Minibinder variants against a DUF4296 domain-containing protein

The target was a DUF4296 domain-containing protein from Flavobacteriaceae.

Target sequence: MKKIILISTILISLISCKEKKENKKELTDSIKAELIAEFKEMKEKDQLNRSYVSLGTFDQKLIDSTKELTTQEYISFMQSHKSELTKKQEDSLWNIQNKIDLRNTNRLYEITKEYGWLSKTKLDSVIDPMLFLFHTPKETIDKMQALLMEEVKANRMEPIKFATYVDNMRKKAFGKNQLYGTGDEFDPKTNSIVPPFIENIDSTNIERKKIGLPELKEGEYRTEK

Starting binder sequence: MDIFEFKVRLGKVPSEEALEDLVLEAGFDLPWEMVLRAVLSSEEVKKNYPKLYNQFKKELESM

Modelled complex:
Amino acid sequence: MKKIILISTILISLISCKEKKENKKELTDSIKAELIAEFKEMKEKDQLNRSYVSLGTFDQKLIDSTKELTTQEYISFMQSHKSELTKKQEDSLWNIQNKIDLRNTNRLYEITKEYGWLSKTKLDSVIDPMLFLFHTPKETIDKMQALLMEEVKANRMEPIKFATYVDNMRKKAFGKNQLYGTGDEFDPKTNSIVPPFIENIDSTNIERKKIGLPELKEGEYRTEK
Amino acid sequence: MDIFEFKVRLGKVPSEEALEDLVLEAGFDLPWEMVLRAVLSSEEVKKNYPKLYNQFKKELESM
């Protein structure tokens, strides 16, 4: 009688674990190869106009000449180079790029919903899908964050990767302080790295606990801007 | 973040995970090629995180 009860309990537990996994499709080797190839195409489109905007030119000879520079020379060139593009040309390029970014992040959303979050390591890919995630258009951030929270809760996405995404989106898209305190900040007055500013450490540590992050300790954050 | 801030932050990266996160954060504002070239110009990254340094180098070479 005790052995029969124990066996039934084990079977119930195994069934519960299997049911949670049935919401995501299996990542077969064939699907993995297809997704790796799709990410390559998405990255090519992600970068299509960014080189023109970053170098400030359509001149292919100038673009090609930068490929002959050492890394330090390239960075020095980019710091001093003045754009040859008009404001109208830059705005047009960014309009096209914003549509590409929307398409790529919508596709990343669909892939994540279908297969679960696919980290660079899980795909065994040169391309990190966080690249596309960081280009999430403002209007789709809330939808993306909701999905990725499910992935964190299901242990398919690392909490620190999710928290870093949220903190970056809060700053870049909404002008808000960090929620989780994931990143040191740059102080332009001193050209130095300082801990993140946290308005309310008790609230931040509650939010960190919800996603499985340890509390921030004294010295890991600032309470004054 | 601009390229100057990124270069300063690359000089003080406490872990391999922090480097990956910093690089991706920079990709918000900077073209990916510029991000990779800045990483590869950092002697601190080359010394302290040679595995990731070489992965980024291969990625740039494949572009």
């Amino acid at each position: 009688m005790k052995k029969i009860i124990l066996i039934s309990t084990i079977l119930i537990s195994l069934i519960s674990c299997k049911e949670k996994k049935e919401n995501k499709k299996e990542l077969t080797d064939s699907i993995k190869a297809e997704l790796i190839a799709e990410f390559k195409e998405m990255k090519e489109k992600d970068q299509l106009n960014r080189s023109y905007v970053s170098l400030g030119t359509f001149d292919q000879k100038l673009i090609d000449s930068t490929k002959e520079l050492t890394t330090q020379e390239y960075i020095s060139f980019m710091q001093s180079h003045k754009s040859e593009l008009t404001k109208k040309q830059e705005d047009s390029l960014w309009n096209i790029q914003n549509k590409i970014d929307l398409r790529n992040t919508n596709r990343l959303y669909e892939i994540t919903k279908e297969y679960g979050w696919l980290s660079k390591t899980k795909l065994d890919s040169v391309i990190d899908p966080m690249l596309f995630l960081f280009h999430t258009p403002k209007e789709t951030i809330d939808k993306m964050q909701a999905l990725l929270m499910e992935e964190v809760k299901a242990n398919r996405m690392e909490p620190i990767k999710f928290a870093t995404y949220v903190d970056n989106m809060r700053k870049k898209a909404f002008g808000k302080n960090q929620l989780y305190g994931t990143g040191d900040e740059f102080d332009p007055k001193t050209n130095s790295i300082v801990p993140p500013f946290i308005e309310n450490i008790d609230s931040t540590n509650i939010e960190r606990k919800k996603i499985g992050l340890p509390e921030l300790k004294e010295g890991e954050y600032r309470t004054e801007k | 973040m601009d390229i100057f801030e990124f270069k300063v932050r690359l000089g003080k990266v406490p872990s391999e995970e922090a480097l990956e996160d910093l690089v991706l954060e920079a990709g918000f504002d900077l073209p990916w090629e510029m991000v990779l070239r800045a990483v590869l110009s950092s002697e601190e990254v080359k010394k302290n995180y040679p595995k990731l340094y070489n992965q980024f180098k291969k990625e740039l070479e494949s572009m």

All structures and outcomes described here were predicted computationally, and none was tested by experiment.

R37H was predicted to make the binder hold the target about as well as the starting sequence, which served as the initial working design. The replacement put a shorter, mostly neutral side chain in place of an arginine in helix 3. Neither version could be placed reliably on the target, so there were no contacts to compare, and Arg37 stayed.

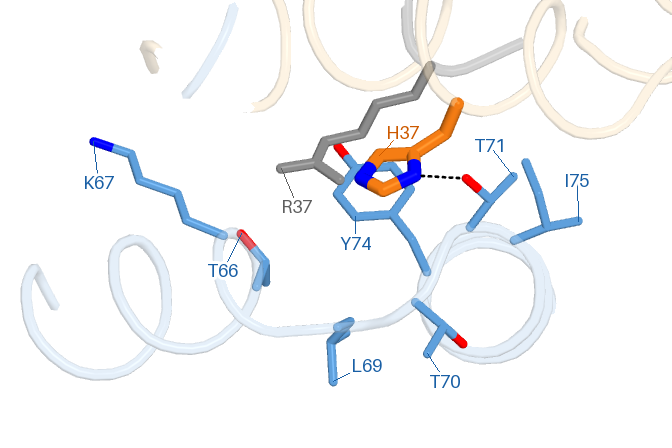
R37H near target Leu69, Thr71 and Tyr74, with the old side chain in gray, the new one in orange and target residues in blue. These views use one predicted model apiece and draw its polar contacts as dashes; some don't hold up in repeat predictions, and the text doesn't count them.

With E33L, predicted affinity fell below that of the working design. An acidic side chain in helix 3 became hydrophobic, but the binding mode was uncertain both before and after, so contacts could not explain the decline. The variant was dropped.

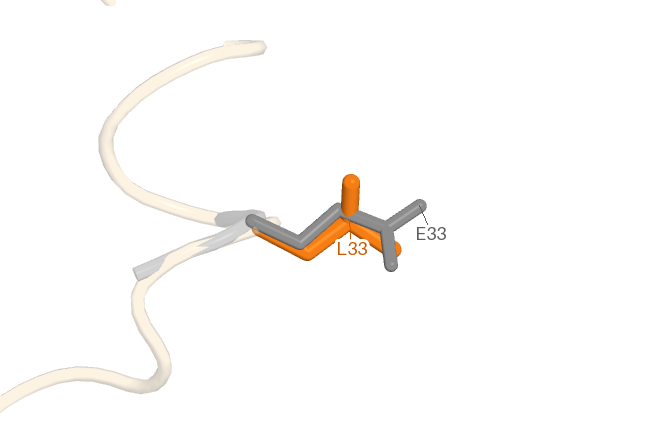
E33L, with the old binder laid onto the new pose and no target residue near enough to draw.

L40F left the modelled interaction essentially undisturbed. Exchanging leucine for a larger aromatic residue in helix 3 still gave the binder no well-defined position on the target, and Leu40 was kept.

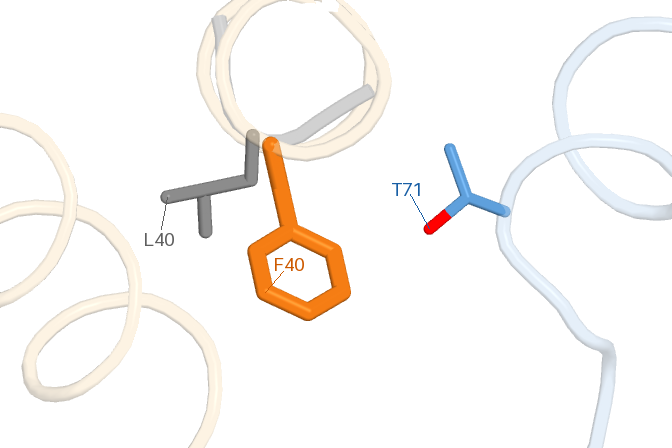
L40F beside target Thr71.

E20L+L24F was predicted to be unfavorable for binding. The pair removed a charge from helix 2 and added hydrophobic bulk. With no dependable model of either complex, the loss could not be traced to a contact or to one replacement, and neither was adopted.

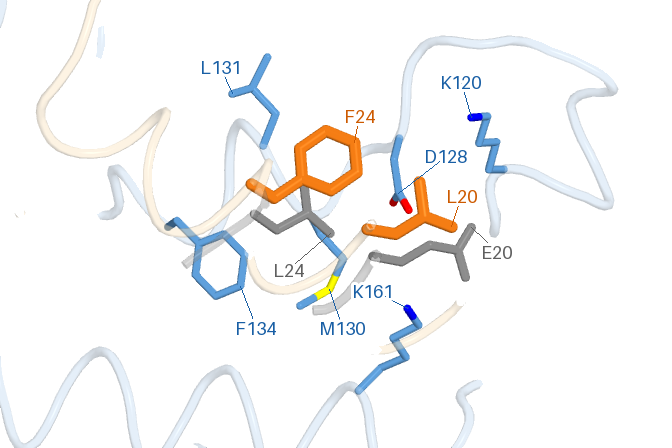
E20L+L24F with target Lys120, Asp128, Met130, Leu131, Phe134 and Lys161.

The computed effect of F4M+E17M on binding, judged against the working design, was about neutral. This variant did settle into a defined position, with binder Met17 in helix 2 resting against target Ile160 and binder Met4 in helix 1 just grazing target Gln79. Those contacts brought no clear advantage, so the working design was unchanged.

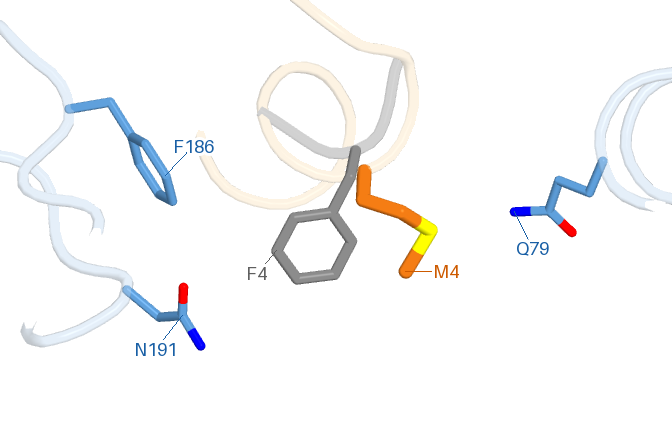
F4M with target Gln79, Phe186 and Asn191.

Within the binder, P31S increased predicted affinity for the target. Where the working design had lacked a reliable placement, this variant had one: Ser31, in the loop between helices 2 and 3, lay against target Arg50 and made a backbone hydrogen bond to target Ser54. Proline restricts the backbone and has no amide hydrogen, so serine may have let the loop fit and bond to this target helix. The variant became the working design.

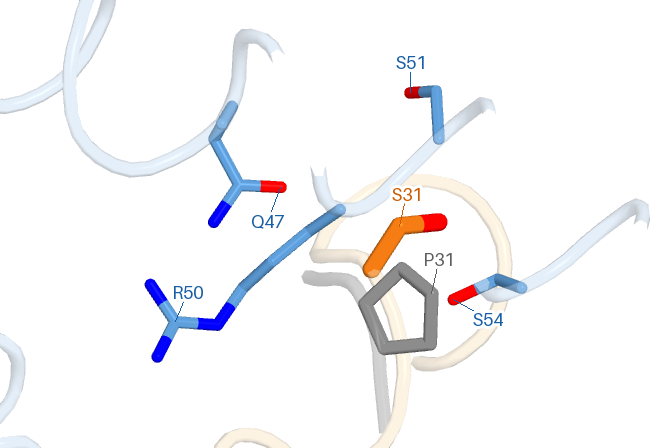
P31S with target Gln47, Arg50, Ser51 and Ser54.

L40V+E59D made the binder bind worse in the predictions. Binder Leu40 in helix 3 had only brushed target Thr71, while binder Glu59 in helix 5 had formed a salt bridge with target Lys43. With both side chains shortened, the binder's placement became uncertain. Aspartate may have been too short to reach the lysine, although a contribution from valine could not be excluded. Both replacements were discarded.

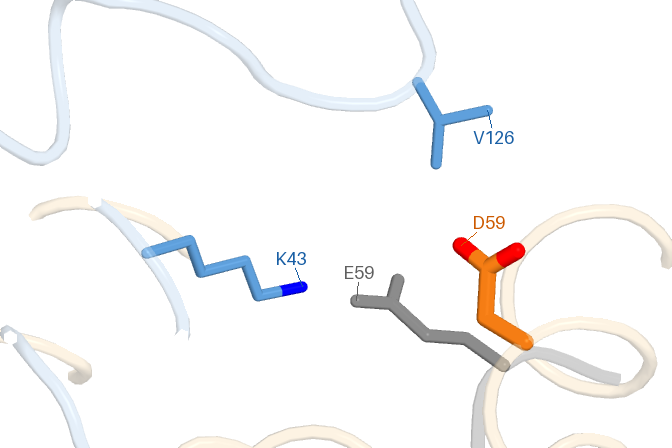
E59D with target Lys43 and Val126.

With E59A, expected affinity was diminished relative to the working design. Alanine removed the carboxylate that had paired with target Lys43, and the complex again lost its defined arrangement. Together with the preceding variant, this suggested that the position needed glutamate's charge and perhaps its reach. Binder Glu59 was retained.

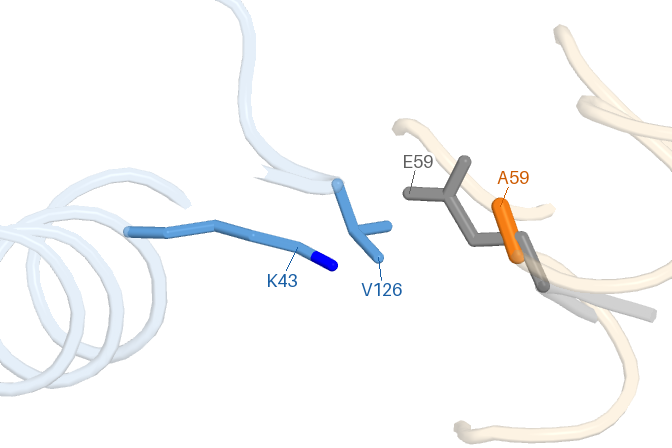
E59A with target Lys43 and Val126.

S41R severely undermined the modelled interaction. Binder Ser41 in helix 3 had made a backbone hydrogen bond to target Gln72, and no reliable binding mode remained with arginine. A backbone bond does not itself require serine, so the likelier difficulty was fitting a long, positively charged side chain so close to the target. The replacement was not kept.

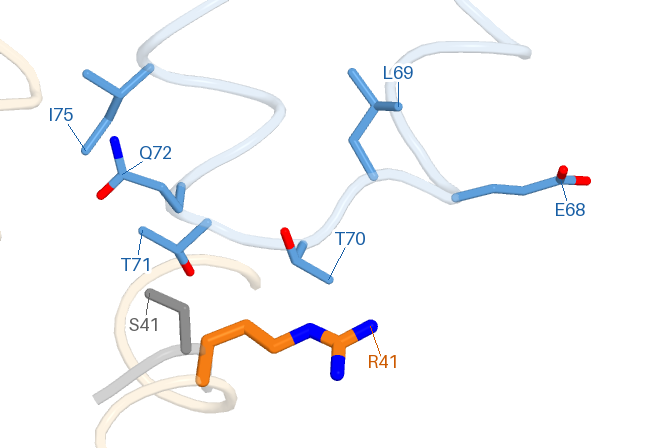
S41R with target residues including Thr70, Thr71, Gln72 and Ile75.

R9F was roughly neutral for predicted binding. In helix 1, binder Arg9 had donated a hydrogen bond to the backbone of target Asp184 and leaned on target Ile193. Phenylalanine gave up that bond but lay across target Asp184, Glu185, Phe186 and Ile193. Elsewhere, binder Glu33 gained contact with target Tyr74, and binder Ser31 lost contact with target Arg50. Broader packing may have offset the lost bond, and the working design kept Arg9.

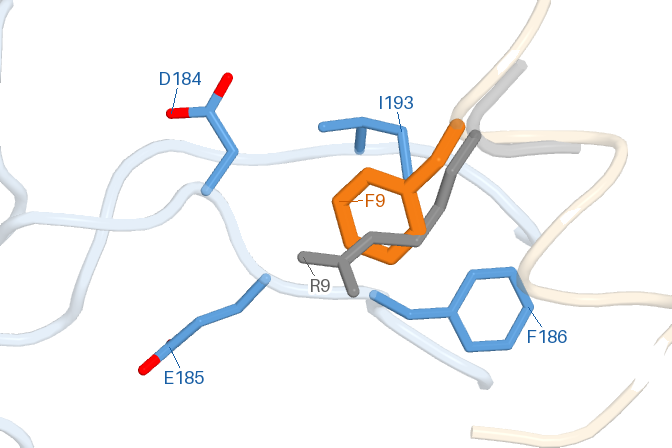
R9F with target Asp184, Glu185, Phe186 and Ile193.

The effect of E5L, judged against the working design, was a large reduction in predicted binding. Binder Glu5 in helix 1 had rested against target Phe186. Leucine might seem a natural partner for an aromatic ring, yet the variant could not be positioned with confidence. The original contact did not explain so large a loss, and Glu5 stayed.

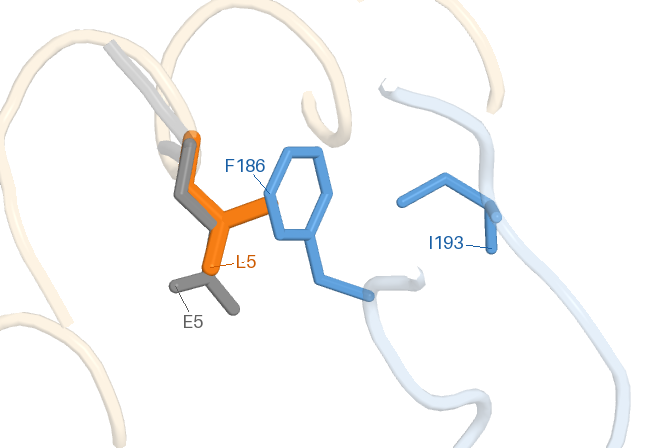
E5L laid onto the earlier design's pose, with target Phe186 and Ile193.

Within the binder, R37I sharply decreased computed affinity. Arg37 had reached from helix 3 to hydrogen-bond with the backbone of target Leu69 while lying against target Tyr74. With isoleucine, the binding mode was no longer clear. Its short, branched side chain cannot donate that bond, which probably contributed to the loss. The earlier neutral result for histidine had come before the binder had a defined position to lose. Arg37 was again retained.

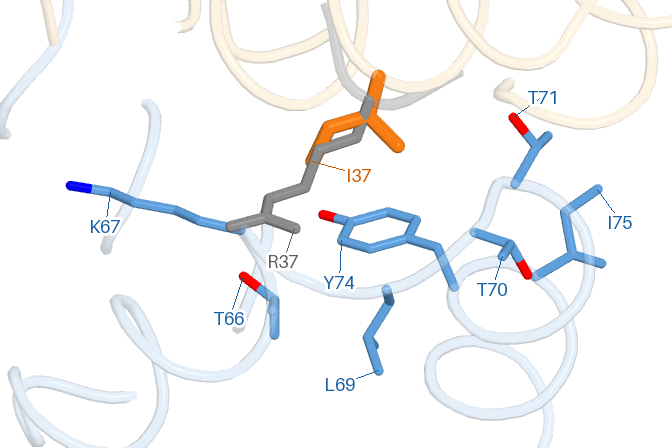
R37I with target residues including Leu69, Thr71 and Tyr74.

F4H+R9H was predicted to make the binder bind the target far better. In helix 1, binder Phe4 had sat against target Phe186 and Asn191, whereas His4 formed a hydrogen bond to that asparagine. Binder His9 lost arginine's bond to the target Asp184 backbone, but kept contact with target Ile193 and added target Glu185. Histidine offers a compact ring that can also hydrogen-bond, which plausibly suited these partly polar target strands.

Other contacts shifted too. Binder Val8 came against target Asn191 and Ser192, and binder Asp21 against target Thr164. Binder Glu25 lost its packing with target Asn168, as did binder Phe28 with target Phe134 and Met169. This variant alone could not divide the credit between the histidines, and both entered the working design.

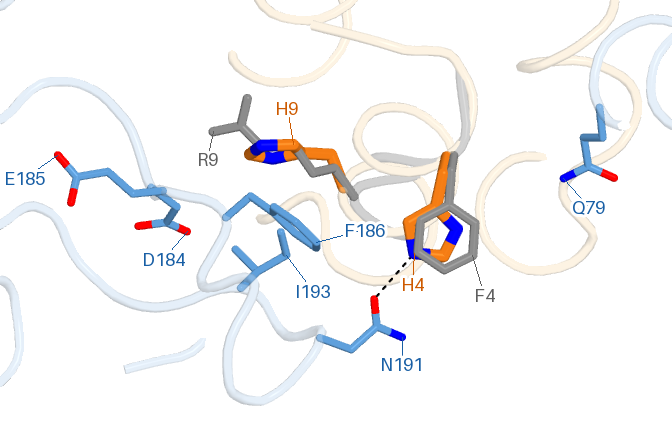
F4H+R9H with target Gln79, Asp184, Glu185, Phe186, Asn191 and Ile193.

With G27S, predicted affinity improved over the working design. Binder Gly27, near the end of helix 2, had made a backbone hydrogen bond to target His135. Serine preserved it and also bonded to the same histidine through its hydroxyl. In addition, binder Phe28 gained a backbone hydrogen bond to target His135, binder Glu25 a salt bridge with target Lys171, and binder Trp32 contact with target Leu131. The small polar side chain appeared to help seat this whole stretch, and it was carried forward.

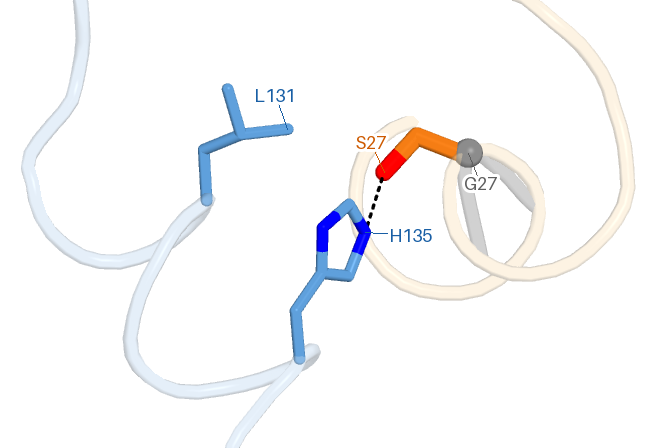
G27S with target Leu131 and His135.

H9R+L24E greatly weakened the modelled interaction. Binder Leu24 in helix 2 had nestled against a hydrophobic patch of target Met130, Leu131 and Phe134. Of these, glutamate touched only Phe134, and it pressed its negative charge close to target Asp128. Binder Arg9 traded histidine's contact with target Glu185 for the bond to the target Asp184 backbone, while staying against target Ile193.

Binder Glu20 gained a salt bridge with target Lys120. However, binder Val8 parted from target Ser192, binder Asp21 parted from target Thr164, and binder Lys12 lost its hydrogen bond to the target Ile193 backbone. Lost hydrophobic packing and charge repulsion were plausible causes of the decline, and the variant was set aside.

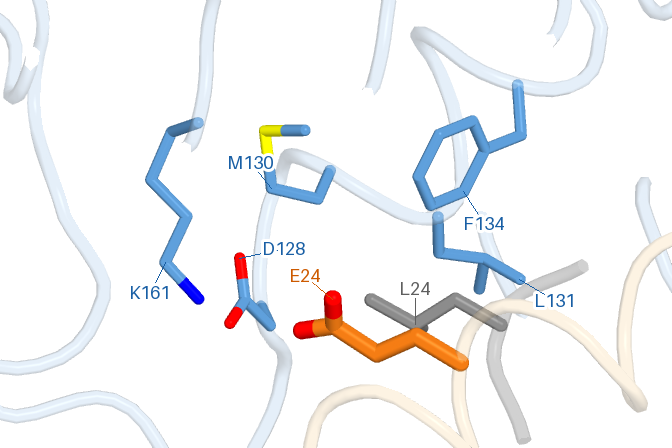
L24E with target Asp128, Met130, Leu131, Phe134 and Lys161.

H9R alone was about neutral for predicted binding. Binder Arg9 gave up contact with target Glu185, bonded to the target Asp184 backbone and lay against target Phe186 and Ile193, but also approached the like charge of target Lys171. Binder Val8 again left target Ser192, and binder Lys12 again lost its bond to target Ile193. The working design kept His9. This result pointed to L24E as the main cause of the preceding loss. It also suggested that F4H had supplied most of the gain from F4H+R9H, although binder Ser27 had been added in between.

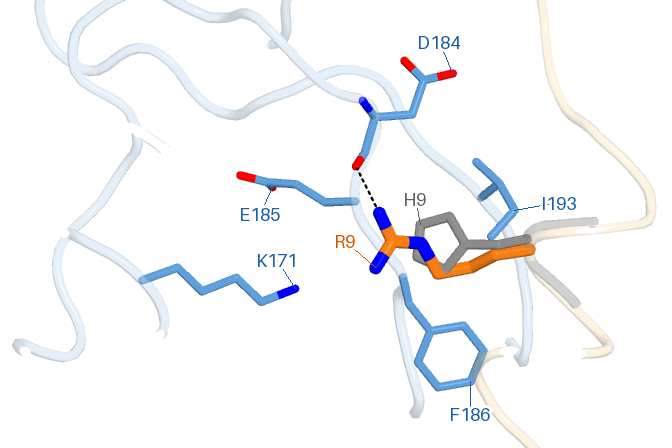
H9R with target Lys171, Asp184, Glu185, Phe186 and Ile193.

The best design overall carried F4H+R9H+G27S+P31S. It had a confidently modelled interface and was predicted to bind far better than the starting binder.

Final binder sequence: MDIHEFKVHLGKVPSEEALEDLVLEASFDLSWEMVLRAVLSSEEVKKNYPKLYNQFKKELESM

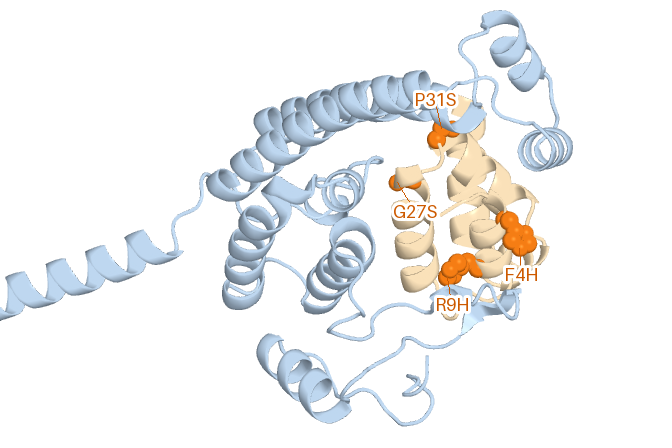
The whole final complex, with the target in pale blue, the binder in pale orange and the side chains changed by F4H+R9H+G27S+P31S as orange spheres.

Against this target, the predictions favored small polar residues around the end of binder helix 2: Ser27 to hydrogen-bond with target His135, and Ser31 in place of proline beside target Ser54. In binder helix 1, they favored a hydrogen-bonding His4 facing target Asn191, with Glu5 kept against target Phe186 and Val8 lying along the same strands. Binder position 9 was tolerant, with histidine and phenylalanine each comparable to arginine.

The predictions also favored keeping hydrophobic binder Leu24 on target Met130, Leu131 and Phe134, the long hydrogen-bond donor of binder Arg37 at target Leu69 and Tyr74, and acidic binder Glu59 opposite target Lys43. Binder Phe28, Trp32 and Met34 supplied further packing, and binder Asp21, Glu25 and Glu33 paired with target Lys161, Lys171 and Lys67, respectively, though of these only Glu33 was varied. The binder changes to avoid, as modelled, were a negative charge at position 24, arginine at 41, leucine at 5 or 33, isoleucine at 37, and removal of the carboxylate at 59.